# Mutating a minibinder against an IraD/Gp25-like protein

The target is an IraD/Gp25-like domain-containing protein from Actinomycetes.

Target sequence: MIRHDYAFPLRVDVGAGQVARAPYPEHVNQLVHQLLLTSPGERVNLPTFGCGLRRLVFAPQSDALVATVTMQVQQALATWLADQVHLERVDVLAGSDPSNGLDEGTLLVTVTYTLVETQTLSTLAVQVS

Starting binder sequence: SKEELESLKRKFEQTAENIEKGIYYLKNPKLEKELRLLTLEALKDSIKYLEKVMEEIIEEIKKEQ

Structure prediction before any mutation:
């Protein structure tokens, strides 16, 4: 079903002029951030771009939530940044659990990935609401 | 190349582990309906991706001398 050939290298680019100014690792970090915050259908010219995390912002904290977010993040990265990043870890805090200190209706997703070209580890926290 | 094959094997192994976890959690009868549906959608996409990675591994092996 999913066709996988979006993936020529980096430069998916929704903010193309901005990208030229950031060092490459920070540029990739910004792309991951945009990818995870965007829902499919949100971009008119690129309707498959994004990640389905907004549908999960009211889910209760559970290992099942973490597994599902991890799969969704992996698939988004594999579709749009396949040759630039290798996903290492996903951590999830749900706002529905008051002990997490988040607003209700939010999801804090922390993604750890290796940047393939530099072999450096990067971490990014994305708050989805 | 050997580096490309190693990268593909890591992608395969990681994707397979995520699929196993997703299947495990679908057995929970208390799983909220929307999460169940999203887990099934994610599993479907992960399975298609796993097939793609396997095809790429096959192609890399065919390139070896």

All the structures and outcomes described here are computed predictions, and none has been measured in an experiment.

## Near target Ala64 and Arg55

True or false: Y25W would cost the starting binder some of its predicted binding to the target?

Result: True, binding is predicted to fall. Tyr25, on the binder's first helix, rests against target Asp63, Ala64 and Ala67. Tryptophan keeps Asp63 and Ala64 but loses Ala67, which suggests that its larger double ring fits this helical surface less neatly. The starting design remains the reference, meaning the best design so far and the one from which each mutant is made.

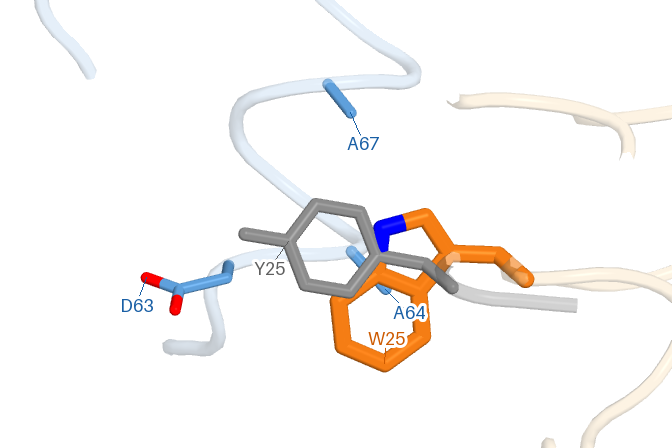
Y25W beside target Asp63, Ala64 and Ala67, with the old side chain in gray, the new one in orange and the target's residues in blue. Each close-up shows one of several predicted models, with close polar atoms joined by dashes; the discussion ignores those that don't recur across predictions.

After E41R, how well is this binder expected to bind?

Result: Probably less well than before. Glu41, on the binder's second helix, forms a salt bridge with target Arg55. The mutation removes that pairing and puts one positive charge close to another. Exchanging attraction for repulsion is the likely cost, and Glu41 stays.

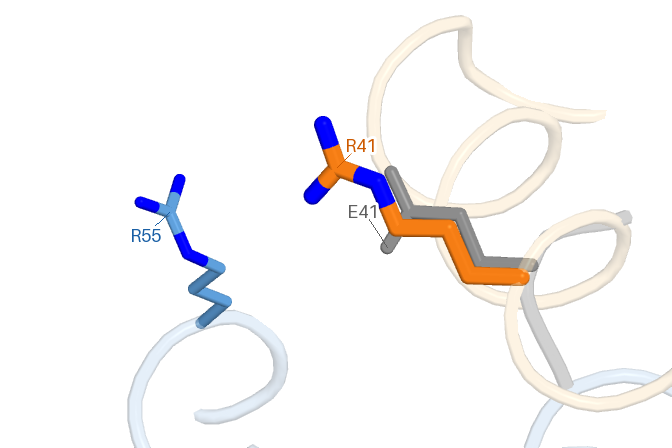
The binder's E41R mutation next to target Arg55.

Is the Y25K mutant predicted to be better, worse or the same as the reference at binding the target?

Result: Far worse. With lysine replacing the ring that lies against target Asp63, Ala64 and Ala67, the binder can no longer be placed reliably on the target, so there are no new contacts to interpret. Lysine could in principle pair with Asp63, but a thin, flexible, charged chain is probably a poor substitute for a broad ring over two alanines.

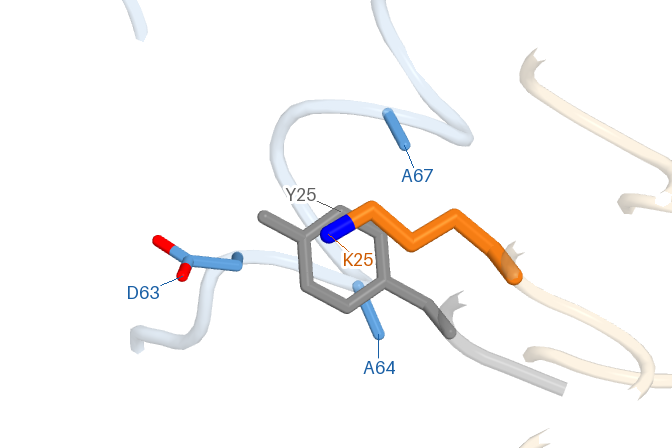
Y25K shown with target Asp63, Ala64 and Ala67.

## Around target His86, Met71 and Gln74

Is it true that K11E would leave binding to the target unaffected?

Result: No, binding is predicted to rise. Lys11, on the binder's first helix, only grazes target Gln74 and Ala82. Glutamate instead makes a hydrogen bond to His86, on a target strand. A carboxylate is a good acceptor for a histidine ring's NH, and this gain appears to outweigh the accompanying loss of the hydrogen bond between binder Gln14 and target Gln74. K11E is carried forward in the new reference.

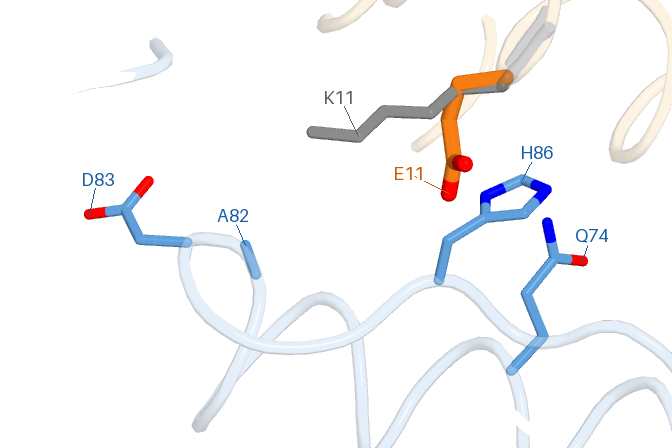
K11E among target Gln74, Ala82, Asp83 and His86.

Ranking L43M against the reference, which binds the target more strongly?

Result: The reference is predicted to bind more strongly. Leu43, on the binder's second helix, sits against target Met71. Methionine does the same, and binder Asn18 also comes to rest on Met71, so the contacts do not explain the drop. Leu43 is kept.

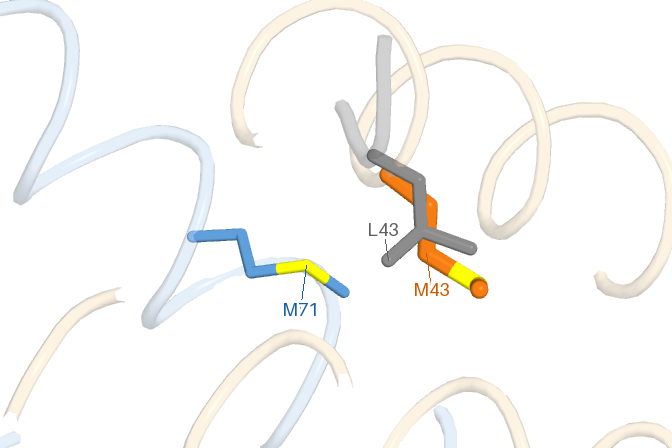
The binder's L43M mutation beside target Met71.

Is predicted binding to the target preserved, improved or reduced following E11N?

Result: Reduced. Where binder Glu11 hydrogen-bonds to target His86, asparagine makes only glancing contact with it. Asparagine is shorter and uncharged, so it probably lacks the reach or the acceptor strength to hold that bond. Glu11 stays.

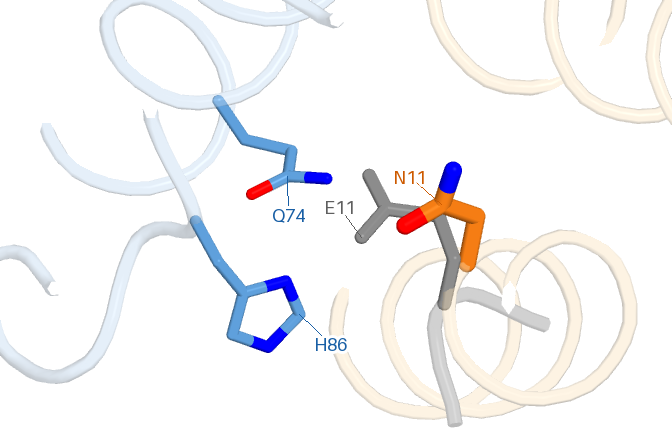
E11N shown with target Gln74 and His86.

True or false: S46N would cost the binder some of its binding to the target?

Result: True, some predicted binding is lost. Ser46, on the binder's second helix, just brushes target Met71 and Gln75. Asparagine presses against Met71 and hydrogen-bonds to its backbone, which looks like a gain and leaves the outcome unexplained. One possibility is that fitting a larger polar group here, and stripping away its water, costs more than the contacts repay. The reference keeps serine.

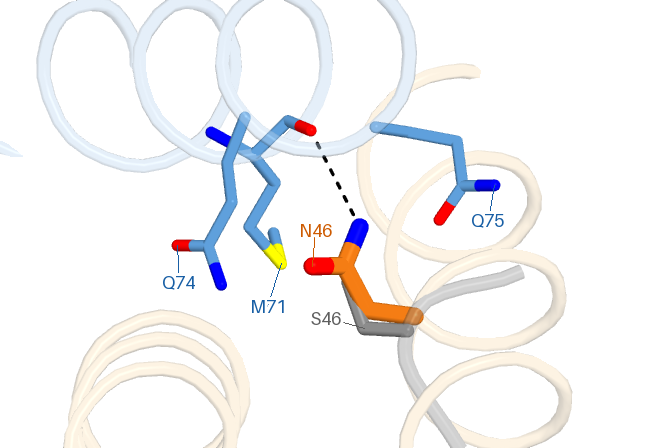
S46N beside target Met71, Gln74 and Gln75.

After Q14S, how well is the binder expected to hold the target?

Result: Probably less well than before. In the reference, Gln14 extends from the binder's first helix to hydrogen-bond with the backbone of target Leu87. Serine bonds to target Gln74 instead. The short side chain seems unable to span the gap to the strand, and its replacement bond apparently does not compensate. The mutation is dropped.

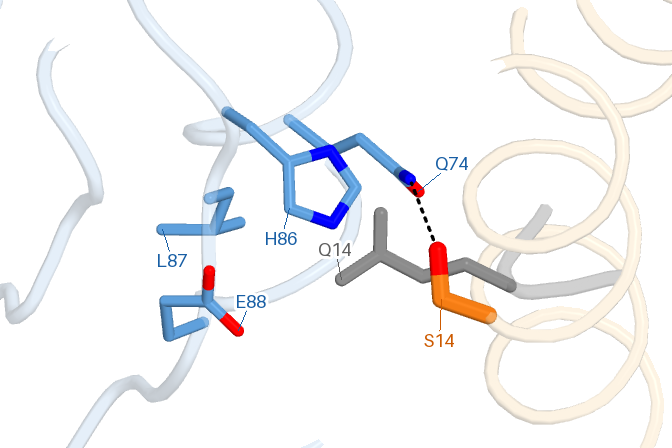
Q14S with target Gln74, His86, Leu87 and Glu88.

## Along the binder's first helix

For predicted binding, is the Y25L mutant better, worse or the same as the reference?

Result: Much worse. Leucine still lies against target Asp63 and Ala64 but gives up the contact that binder Tyr25 makes with Ala67. Tryptophan loses that same contact at a smaller cost, so Ala67 may be only part of the story. Together with lysine, these mutants suggest that the site suits tyrosine's particular size and flat shape, and that being hydrophobic is not enough.

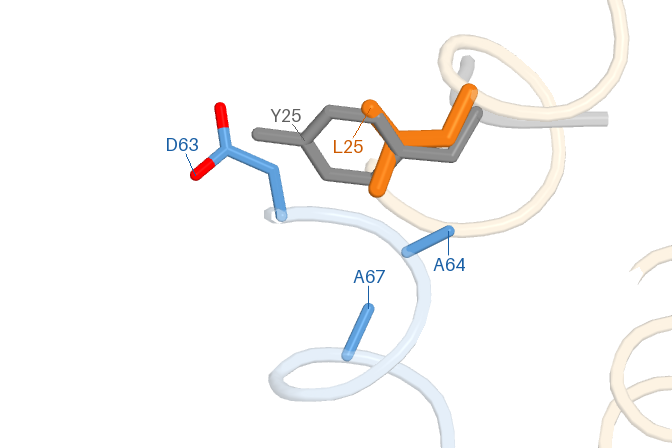
Y25L next to target Asp63, Ala64 and Ala67.

Is it true that E11Y would make no difference to binding?

Result: No, predicted binding drops sharply. Binder Glu11's hydrogen bond to target His86 disappears. Tyrosine instead leans on target Ala78 and Ala82 and hydrogen-bonds to the backbone of Val85, while binder Asn18 gains contact with target Met71. These contacts do not account for so large a fall, though the results with lysine, asparagine and tyrosine are all consistent with a preference for a carboxylate here. Glu11 remains.

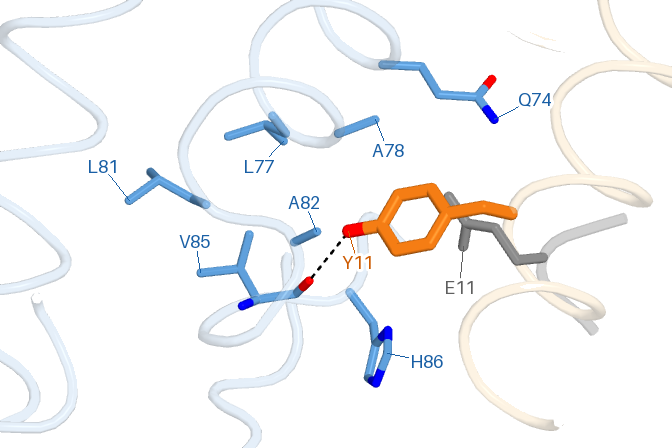
E11Y among target Gln74, Ala78, Ala82, Val85 and His86.

Ranking S7W against the reference, which is predicted to bind more strongly?

Result: The mutant appears stronger. Ser7, early in the binder's first helix, has no lasting contact with the target. Tryptophan reaches target His86, both lying against it and forming a hydrogen bond. Its indole offers a broad face and an NH donor, a combination that plausibly suits histidine. Binder Gln14 loses its hydrogen bond to the backbone of target Leu87, but the balance is favorable, and S7W joins K11E in the reference.

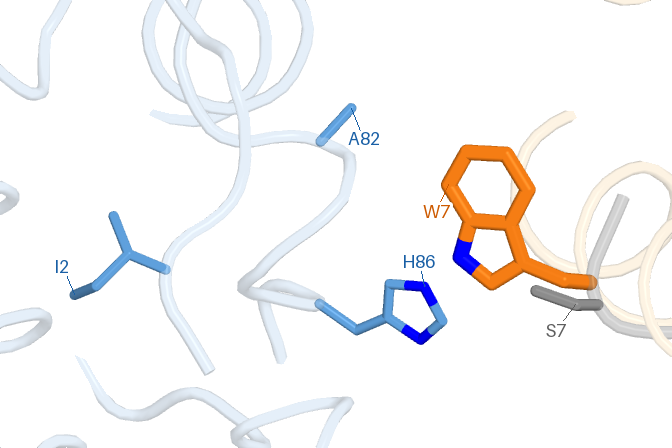
S7W shown with target Ile2, Ala82 and His86.

## Along the binder's second helix

With Trp7 now in the binder, is predicted binding preserved, improved or reduced following S46N?

Result: Greatly reduced. As before, serine's faint contact with target Met71 and Gln75 gives way to an asparagine that sits against Met71 and bonds to its backbone. This time the changes spread. Binder Glu11 and Gln14 pick up hydrogen bonds to target His86 and the Leu87 backbone, respectively, and binder Asp45 meets target Gln75. Meanwhile, binder Trp7 loses its hydrogen bond to His86, and binder Tyr49 comes away from Gln75.

The larger residue may shift how the whole binder sits. In both backgrounds, extra contacts at position 46 come with weaker predicted binding, and Ser46 stays.

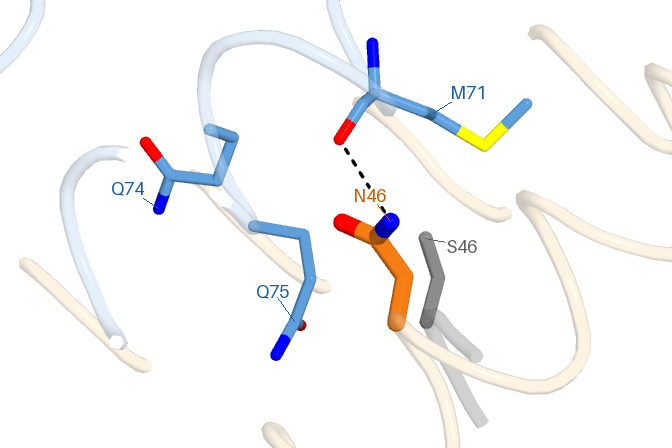
S46N in the Trp7 binder, beside target Met71, Gln74 and Gln75.

True or false: L35E would weaken the binder's hold on the target?

Result: True, and the predicted loss is large. Binder Leu35 nestles against target Ala64 and Leu65, both nonpolar. With glutamate there, no dependable bound arrangement emerges. The likely reason is that a carboxylate must give up water to enter this hydrophobic patch and gets little in return. The reference keeps Leu35.

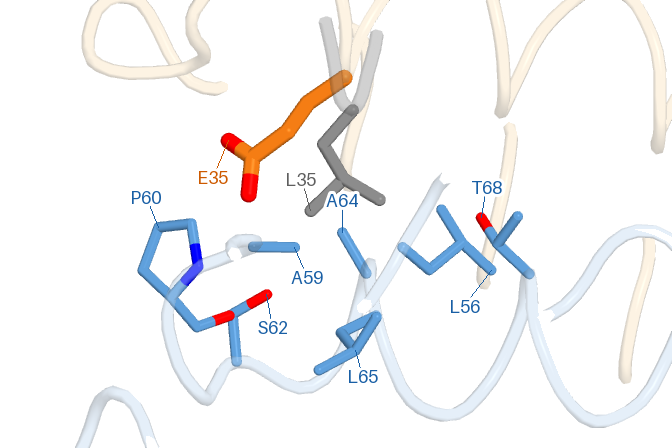
L35E among target Leu56, Pro60, Ala64, Leu65 and Thr68.

## Between target Gln74 and Leu87

After Q14Y, how well is this binder expected to bind?

Result: Probably better than before. In the current reference, binder Gln14 has lost its earlier hydrogen bonds and only skims target Gln74. Tyrosine settles against both Gln74 on the target's helix and Leu87 on its strand, apparently filling space that glutamine leaves unused. Binder Leu35 loses contact with target Ala64, yet the mutant still comes out ahead. Q14Y is carried forward with S7W and K11E.

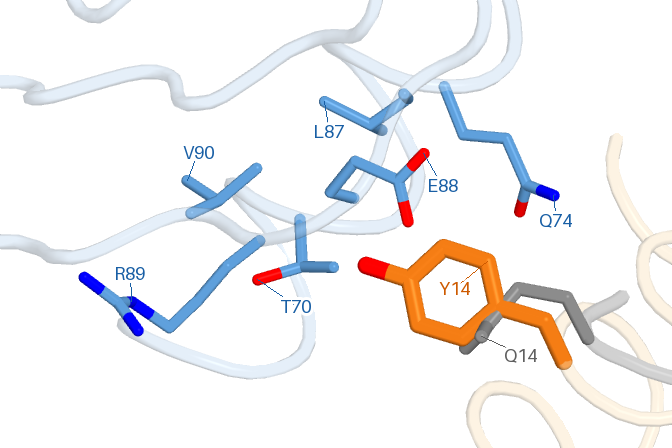
Q14Y with target Thr70, Gln74 and the strand from Leu87 to Val90.

Is the Y14E mutant predicted to bind better, worse or the same as the reference?

Result: Far worse. Binder Tyr14's packing against target Gln74 and Leu87 shrinks to a marginal contact between glutamate and Leu87. Binder Leu35 regains target Ala64, but that does not rescue the design. Losing the ring probably leaves a gap, and an unpaired negative charge may add to the penalty. Tyr14 stays.

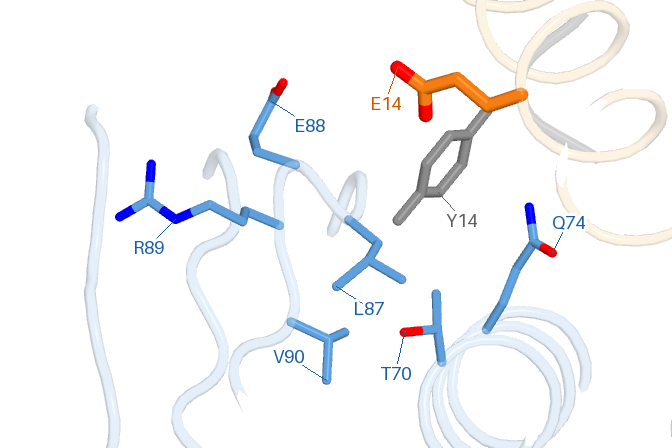
Y14E beside target Thr70, Gln74, Leu87 and Glu88.

Is it true that Y14H would leave binding unchanged?

Result: No, binding is predicted to drop. Histidine keeps a ring at binder position 14, but it makes no persistent contact with the target, whereas tyrosine meets both Gln74 and Leu87. The smaller, more polar ring seems unable to bridge them, so aromatic character alone is probably insufficient. The reference is unchanged.

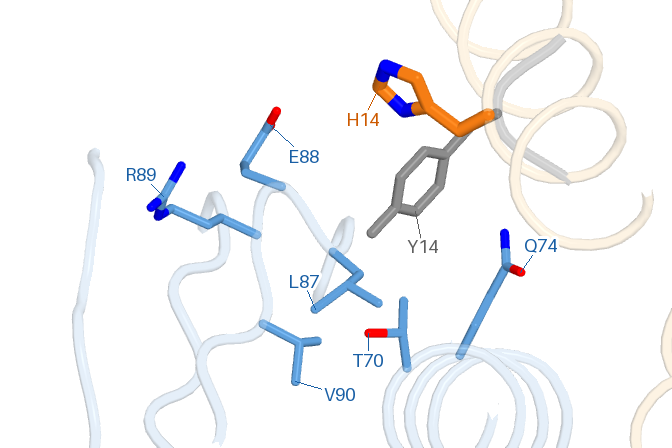
Y14H shown with target Thr70, Gln74 and Leu87 through Val90.

## What this target wants from a binder

The best design overall carries S7W, K11E and Q14Y. It ranks far above the starting binder in predicted binding, and its interface is modelled with confidence.

Final binder sequence: SKEELEWLKREFEYTAENIEKGIYYLKNPKLEKELRLLTLEALKDSIKYLEKVMEEIIEEIKKEQ

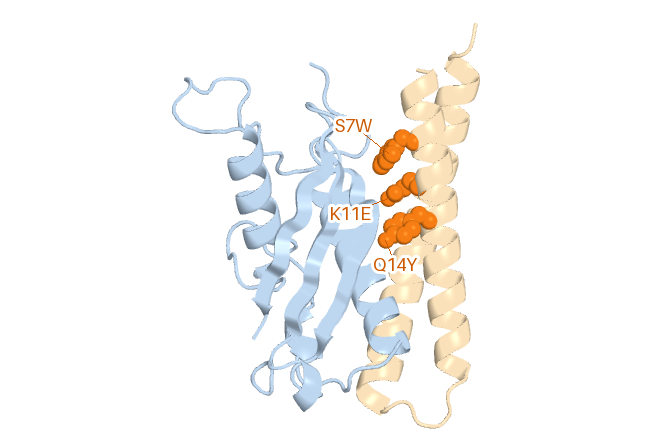
The whole final complex, with the target in pale blue, the binder in pale orange and the side chains that differ from the start as orange spheres.

On the binder's first helix, the predictions favor large aromatic side chains facing the target's strand: Trp7 against His86, and Tyr14 spanning Gln74 and Leu87. Between them, glutamate is the preferred residue among those tried at position 11. Its partner depends on context, since it bonds to target His86 when introduced but to target Gln74 in the final design, as binder Thr15 also does. Farther along, tyrosine at position 25 covers target Asp63, Ala64 and Ala67 and outranks tryptophan, leucine and lysine.

On the second helix, the predictions favor a hydrophobic Leu35 against target Leu65, an acidic Glu41 opposite target Arg55, leucine over methionine at position 43 against target Met71, and a small serine at position 46. Other binder residues complete the modelled interface, although no mutant tests them: Leu31, in the loop, on target Ala64; Leu38 on target Arg55 and Leu56; Thr39 hydrogen-bonded to target Thr68; Ala42 on target Met71; and Tyr49 on target Gln74, Gln75 and Ala78.

The predictions argue against a negative charge at binder position 35, a positive one at 25 or 41, smaller polar replacements for Tyr14, and asparagine at 46. They also caution against judging a mutation by the contacts it adds, since Tyr11 and Asn46 both touch more of the target than the residues they replace, and both lower predicted binding.